The target is the conjugative transfer protein MobI(A/C) from Gammaproteobacteria.

Target sequence: MLAVEAQQEADMYWASHNLAREDASEDEQGRIGTRVRIVGKVSLSAEWYRNRFVSAAPNEKKLVFSTYIKKGKNLKYSMTNFKNEPQWARELIEQVESRYVMFRKRAAAISKVRRALCEYEKLLNRTHSDEV

Starting nanobody, numbered sequentially along the chain: ELQLVESGGGLVQAGGSLTVSCAASGRTSDIIAMGWSRQAPGKERELVAGIAKNGVTLYADTVKGRFTISRDNAKNTLYLQMNSLKPEDTAMYYCAAALYIGDGATKIYWGQGTQVTVSG

In silico complex, binder last:
């Protein structure tokens, strides 16, 4: 559910990004990608990465190398990671990242509740075992 | 196929306002972003504004604060409200739509354009 909502934001990023780059000159093409993943089967990760395109032979697919951008411990990526992007891309990234922050907040809240329930269940089970 | 038809262009005096519209028909359920681009005589086409299905918007610096993009999803109609128009806003304005075709790919459809002329 939360992962599906976050994936929809990633899809909107790519549609908007691709629309904007139709009119962009070669040096204003935007090189930042995004993706949403589930890590460890339970953890939502909404990520940004930097693409580098390497020319292949003419009429062949360009090779793409992607480098993960580190978020650190904060809920929001520092916008300084994107300062070299064209203005249209920086504005798009900031708007999408603001939505990602809300998803990360929701995921963190869910994790806190889950951890509290697990701890309560451990105490309850120990209490039941002690009462036997 | 998706079809895009612009309307609402015309002649307006500097400082005036104008709204251009773009009606989408056909494969409208697959549209996930729409936008306006413009091309002035002797210049390359440039992005003016874009709006995604989720409401995320983009504006060129040259129009920010003066132009407002909006979309009526029920009517599949895109709008551009242009205020404080300047002679340099004179251009052919094109509607564009991005359709998701799977696997992270999109296809861009273009309208034929509507002329906006701002006289000084």
């Amino acid at each position: 559910m939360l992962a599906v909502e976050a994936q929809q934001e990633a899809d909107m990023y790519w549609a908007s990004h691709n629309l904007a780059r139709e009119d962009a000159s070669e040096d204003e093409q935007g090189r930042i990608g995004t993706r949403v993943r589930i890590v460890g089967k339970v953890s939502l990760s909404a990520e940004w990465y930097r693409n580098r395109f390497v020319s292949a032979a003419p009429n062949e697919k360009k090779l793409v190398f992607s480098t993960y951008i580190k978020k650190g411990k904060n809920l929001k990526y520092s916008m300084t990671n994107f300062k070299n992007e064209p203005q249209w891309a920086r504005e798009l990234i900031e708007q999408v990242e603001s939505r990602y922050v809300m998803f990360r907040k929701r995921a963190a809240a869910i994790s806190k509740v889950r951890r509290a329930l697990c701890e309560y269940e451990k105490l309850l089970n120990r209490t039941h075992s002690d009462e036997v | 196929e998706l079809q895009l038809v612009e309307s609402g262009g015309g002649l307006v005096q500097a400082g005036g306002s104008l709204t251009v519209s773009c009606a989408a028909s056909g494969r409208t359920s697959d549209i996930i972003a729409m936008g306006w681009s413009r091309q002035a005589p002797g210049k390359e086409r440039e992005l003016v504004a874009g709006i995604a299905k989720n409401g995320v918007t983009l504006y060129a610096d040259t129009v920010k604060g003066r132009f407002t993009i909006s979309r009526d999803n029920a009517k599949n109609t895109l709008y551009l409200q242009m205020n404080s128009l300047k002679p340099e806003d004179t251009a052919m304005y094109y509607c564009a739509a991005a359709l998701y075709i799977g696997d992270g790919a999109t296809k861009i459809y273009w309208g034929q354009g509507t002329q906006v002329t701002v006289s000084g």

Every structure and effect described here comes from a computer prediction of the interface, and none has been measured.

The first variant carries N54R in the nanobody's CDR2, where the asparagine hydrogen-bonds to target E9 and rests against M12. Computed binding goes down relative to the starting design, which remains the reference. The variant cannot be placed reliably on the target, so no contacts are available to explain the drop.

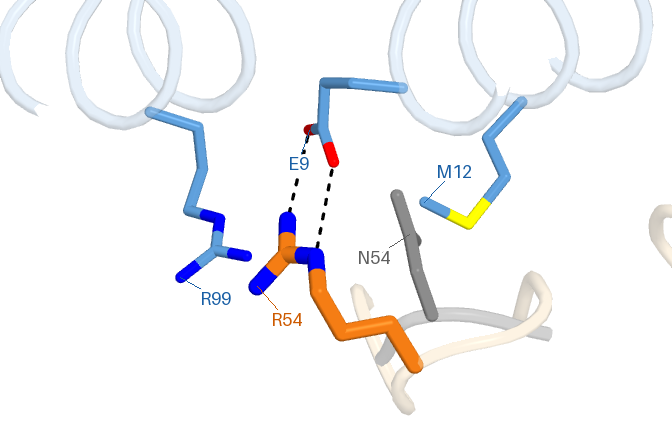
N54R beside target E9, M12 and R99, with the old side chain in gray, the new one in orange and target residues in blue. Here and below, any dashes link polar atoms that lie close in one sampled model; only those that persist from model to model count as bonds in the text.

A33F puts an aromatic ring on a CDR1 alanine that lies against target A15. This variant is expected to be a weaker binder. Its position on the target is uncertain, though the ring may simply need more room than the helix leaves.

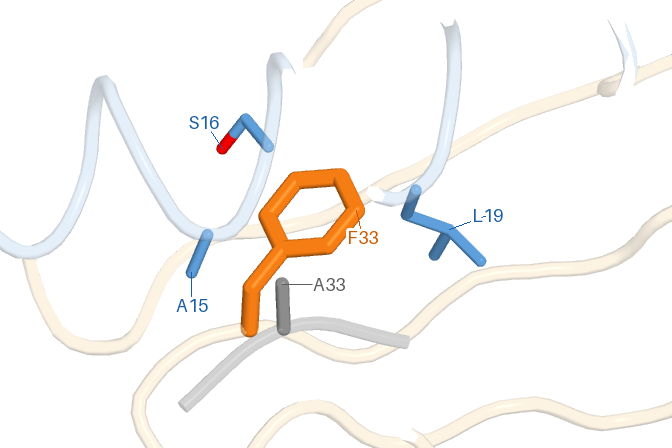
A33F with target A15, S16 and L19.

A52Q/T106Y changes a CDR2 alanine touching target M12 and a CDR3 threonine that meets target A15 and hydrogen-bonds to N18. Computed binding falls. Both side chains grow, but with no dependable model of the complex, the cause stays open.

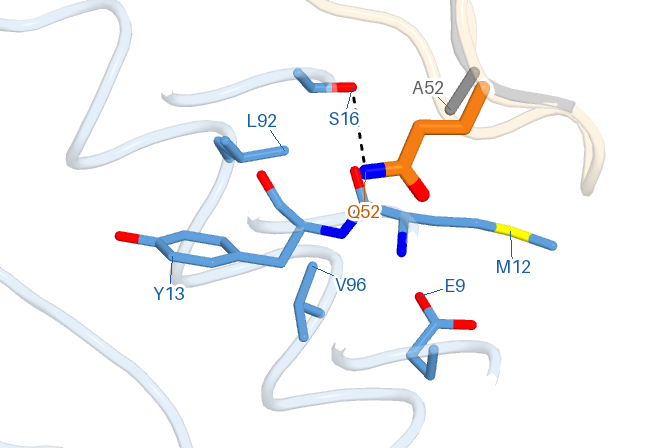
A52Q among target E9, M12, Y13, S16, L92 and V96.

In V56F/D103P, the CDR2 valine starts against target Q95 and R99, while the CDR3 aspartate has no lasting target contact. Computed binding goes up, and this variant becomes the reference. F56 also reaches target M12 and V96, whereas P103 only grazes target D11. Either wider packing or a loop stiffened by proline could be responsible.

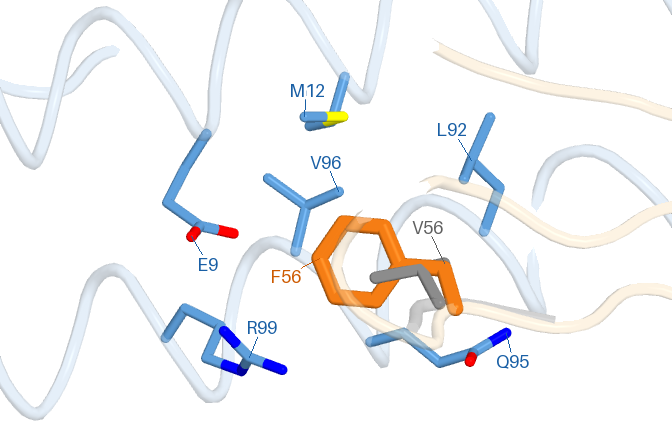
V56F with target M12, L92, Q95, V96 and R99.

I32L reshapes a CDR1 side chain that sits on target M12 and A15. The result is expected to be a stronger binder and is carried forward. L32 keeps both contacts and adds target D11. Leucine branches farther from the backbone than isoleucine, which probably fits the same hydrophobic bulk more closely to this helix.

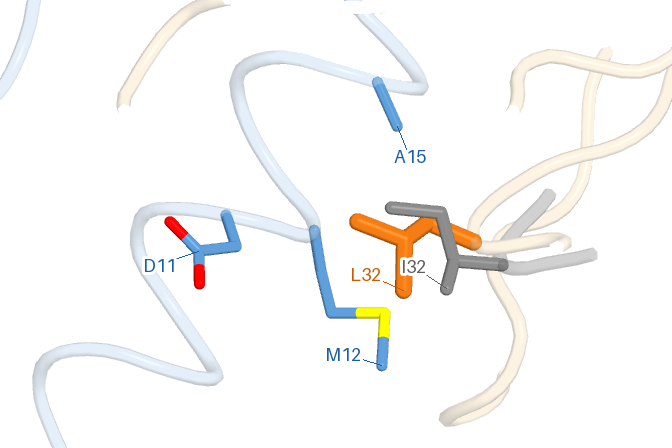
I32L against target D11, M12 and A15.

N54I/G104Y replaces the asparagine bonded to target E9 and a CDR3 glycine that brushes target W14 and N18. Computed binding drops sharply. I54 touches target M12 and R99 but loses the hydrogen bond. Y104 lies against target W14 and R35 and hydrogen-bonds to Q7 and the V36 backbone. Meanwhile, binder L47 leaves target W88, and binder A52 and F56 leave target M12, suggesting that the new contacts come at the expense of the existing fit.

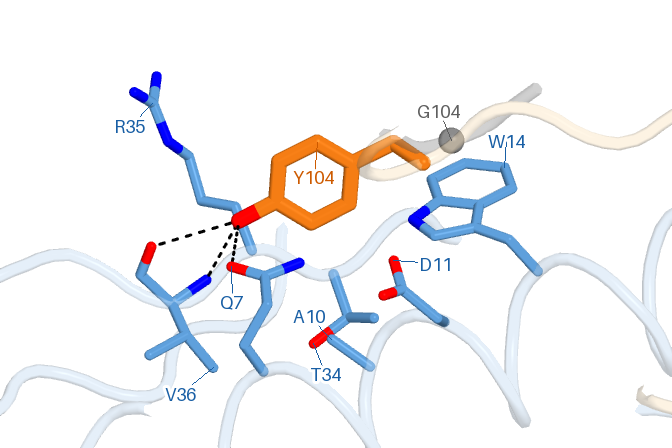
G104Y with target Q7, W14, R35 and V36.

F56V returns valine to a position where phenylalanine spans target M12, L92, Q95, V96 and R99. Computed binding rises, making this the reference, with I32L and D103P retained. V56 touches only target Q95, and binder A52 and K53 loosen from target M12, but binder N54 gains target R99 and binder L58 gains target L92. The smaller residue may let these neighbors settle. This also points to D103P as the source of the earlier paired gain, although that mutation is not tested alone.

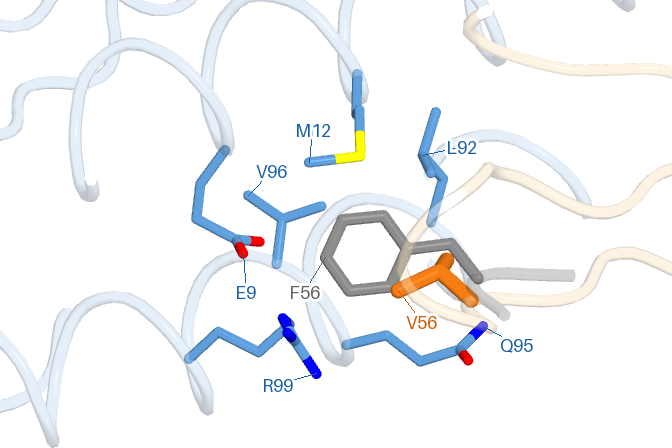
F56V with target M12, L92, Q95, V96 and R99.

A33Y swaps the alanine facing target A15 for tyrosine. A much weaker binder is expected. Y33 extends to target S16 and L19, and CDR2 and its flank pick up contacts, but binder L47 loses target A20. As with phenylalanine, a large ring probably disturbs a close approach that alanine allows.

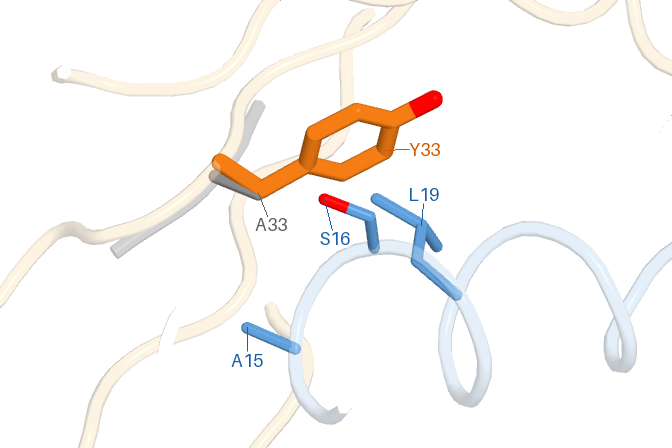
A33Y with target A15, S16 and L19.

K53A/Y100R alters a CDR2 lysine that skims target M12 and a CDR3 tyrosine resting on target D11. Computed binding is essentially unchanged, so the reference stays. R100 forms a salt bridge with target D11, and binder L47 and L58 gain contacts, while binder T106 loses target A15 and N18. These gains and losses may cancel.

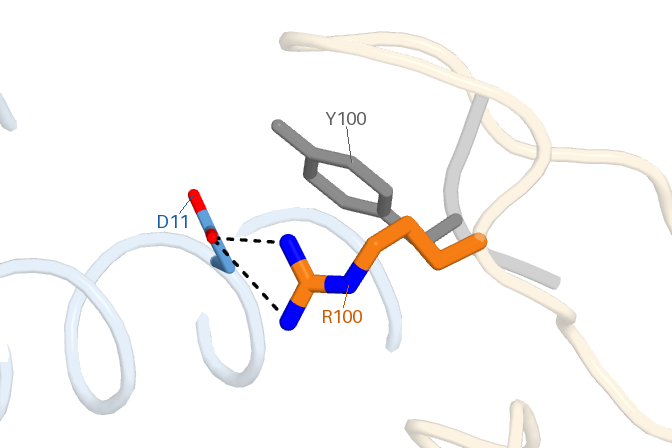
Y100R beside target D11.

A52P/T106S changes the alanine lightly touching target M12 and S16, along with the threonine that engages target A15 and N18. Computed binding goes down steeply. P52 makes only glancing contacts, and S106 keeps target A15 but loses the hydrogen bond to N18 despite retaining a hydroxyl. That loss, or a proline constraint on CDR2, could outweigh the contacts gained elsewhere.

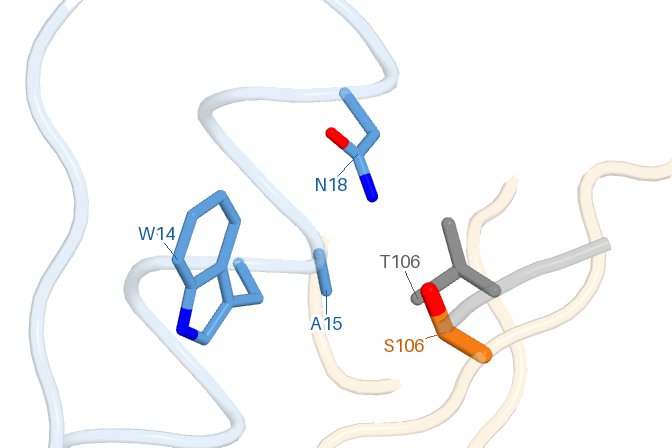
T106S with target W14, A15 and N18.

N54R/Y100R substitutes arginine for both the asparagine contacting target E9, M12 and R99 and the tyrosine on target D11. The pair is expected to make a far weaker binder. R54 forms a salt bridge with target E9 and a hydrogen bond to Q8, and R100 pairs with target D11. However, R54 also brings positive charge close to target R99. Given the earlier variants, N54R is the likelier cause.

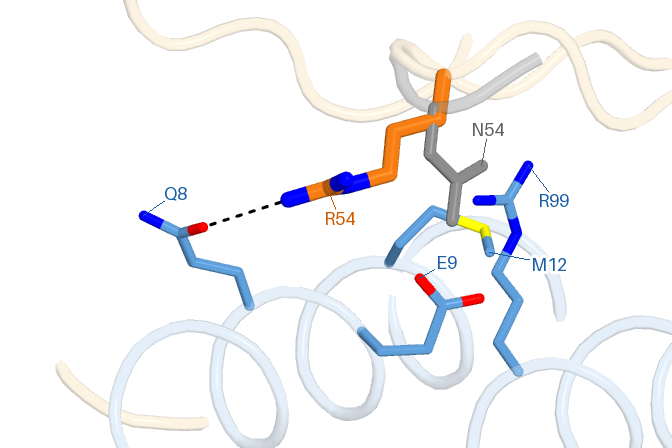
N54R with target Q8, E9, M12 and R99.

A96S adds a hydroxyl at the base of CDR3, where alanine just reaches target L19. Computed binding holds steady, and the mutation is not kept. Serine makes the same faint contact, so this position seems to tolerate either small residue.

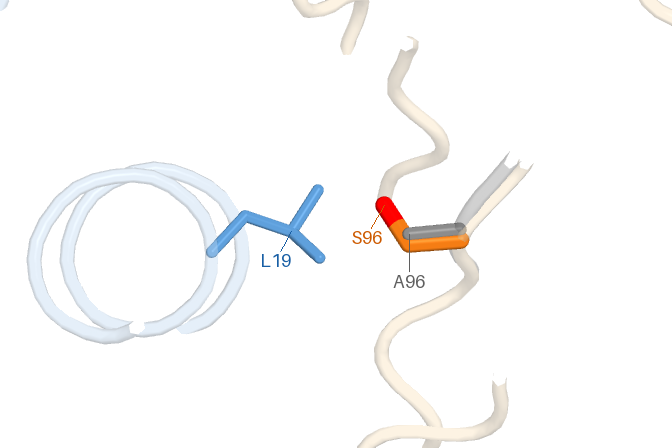
A96S near target L19.

K53M/N54E changes adjacent CDR2 residues, the lysine grazing target M12 and the asparagine bonded to target E9. Computed binding declines. M53 settles on target M12, while E54 touches target E9, M12 and R99 and makes a backbone hydrogen bond with R99. Yet an acid now sits beside target E9 in place of a hydrogen-bond donor, and repulsion plausibly outweighs the added packing.

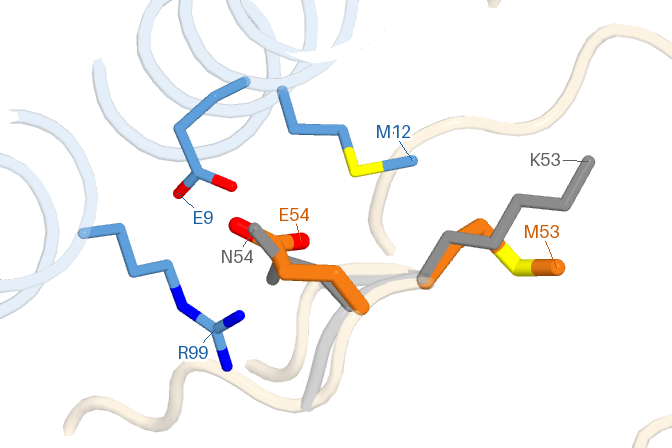
K53M/N54E with target E9, M12 and R99.

N54W places tryptophan where asparagine meets target E9, M12 and R99. This variant is expected to be a much weaker binder. W54 lies against target Q8 and M12, without the E9 hydrogen bond or the R99 contact. A compact polar group appears to suit these charged neighbors better than a broad ring.

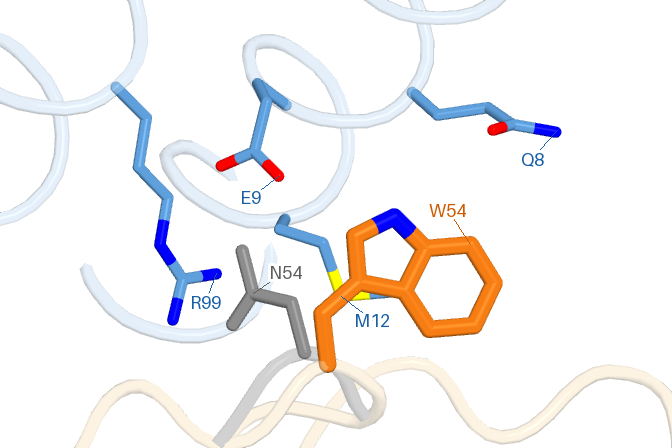
N54W with target Q8, E9, M12 and R99.

V56L/I108L changes the valine on target Q95 and a CDR3 isoleucine lying along target N18, L19 and E22. There is little difference in computed binding, and the reference stands. L56 adds target M12, L92, V96 and R99, and the framework gains contacts with target D23. However, L108 loses target N18, binder N54 loses target R99, and binder L58 loses target L92. The packing seems to be redistributed with no net benefit.

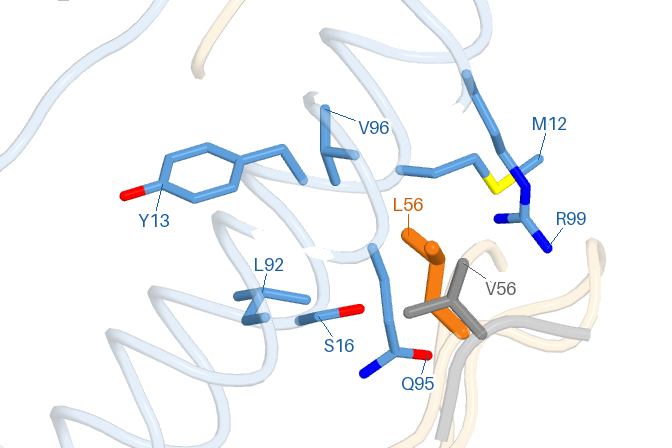
V56L with target M12, L92, Q95, V96 and R99.

A52Q, now alone, lengthens the alanine that skims target M12 and S16. Computed binding falls substantially. Q52 presses against both, hydrogen-bonding to target S16 and the M12 backbone, while binder N54 loses target R99. The contacts do not readily explain so large a drop, though glutamine may crowd CDR2 out of position.

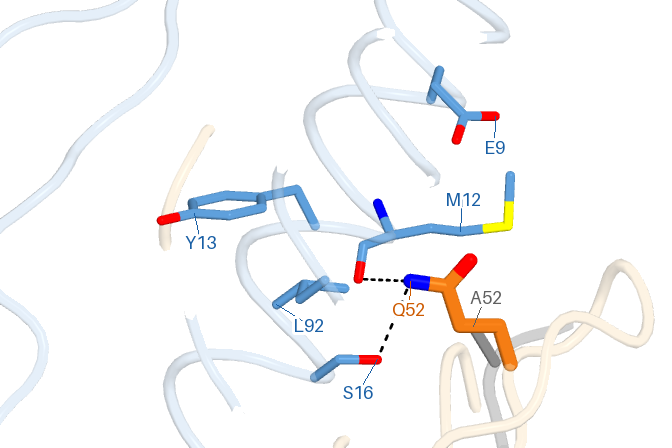
A52Q with target E9, M12, Y13, S16 and L92.

N54R is applied alone to the current reference, whose asparagine bonds to target E9 and touches M12 and R99. A far weaker binder is expected. R54 retains only target M12. Arginine is thus unfavorable without Y100R too, probably because its long side chain cannot reproduce the fit of asparagine.

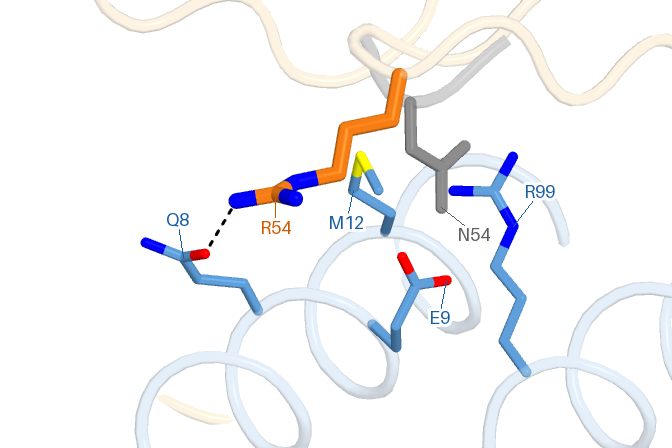
N54R beside target Q8, E9, M12 and R99.

The best design overall is I32L/D103P, expected to be a much stronger binder than the start, with a confidently predicted interface: ELQLVESGGGLVQAGGSLTVSCAASGRTSDILAMGWSRQAPGKERELVAGIAKNGVTLYADTVKGRFTISRDNAKNTLYLQMNSLKPEDTAMYYCAAALYIGPGATKIYWGQGTQVTVSG

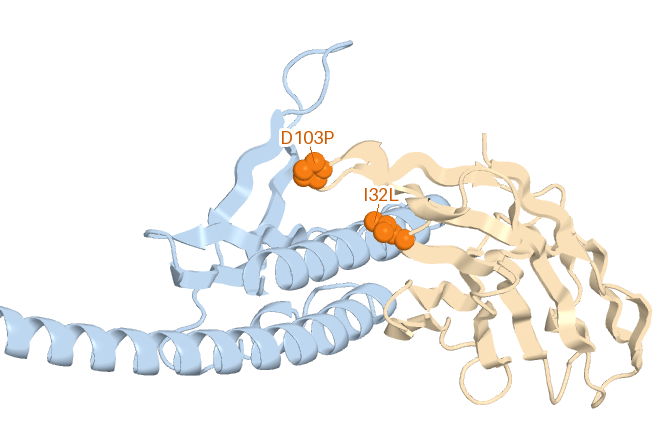
The final complex, with the target in pale blue, the binder in pale orange and the I32L and D103P side chains as orange spheres.

The predictions favor a binder that fits closely against the helices of MobI(A/C). In CDR1, that means leucine at 32 over target D11, M12 and A15, and a small alanine at 33. In CDR2, they favor alanine at 52 and asparagine at 54, which hydrogen-bonds to target E9 while touching M12 and R99. Valine suffices at 56, joining the binder's T57 backbone at target Q95, while hydrophobic L58 covers target L92.

In CDR3, the favored design has proline at 103, perhaps for loop shape, with Y100 on target D11, T106 hydrogen-bonded to target N18, and aliphatic I108 along target L19 and E22. Framework R45 and K64, neither of them varied, supply salt bridges to target D23 and E91, respectively.

The predictions argue against aromatic rings at binder position 33, glutamine at 52, and bulky or charged replacements at 54, and they prefer valine to phenylalanine at 56. Extra contacts alone are a poor guide here: several variants gain a salt bridge, a hydrogen bond or wider packing while computed binding stays level or goes down.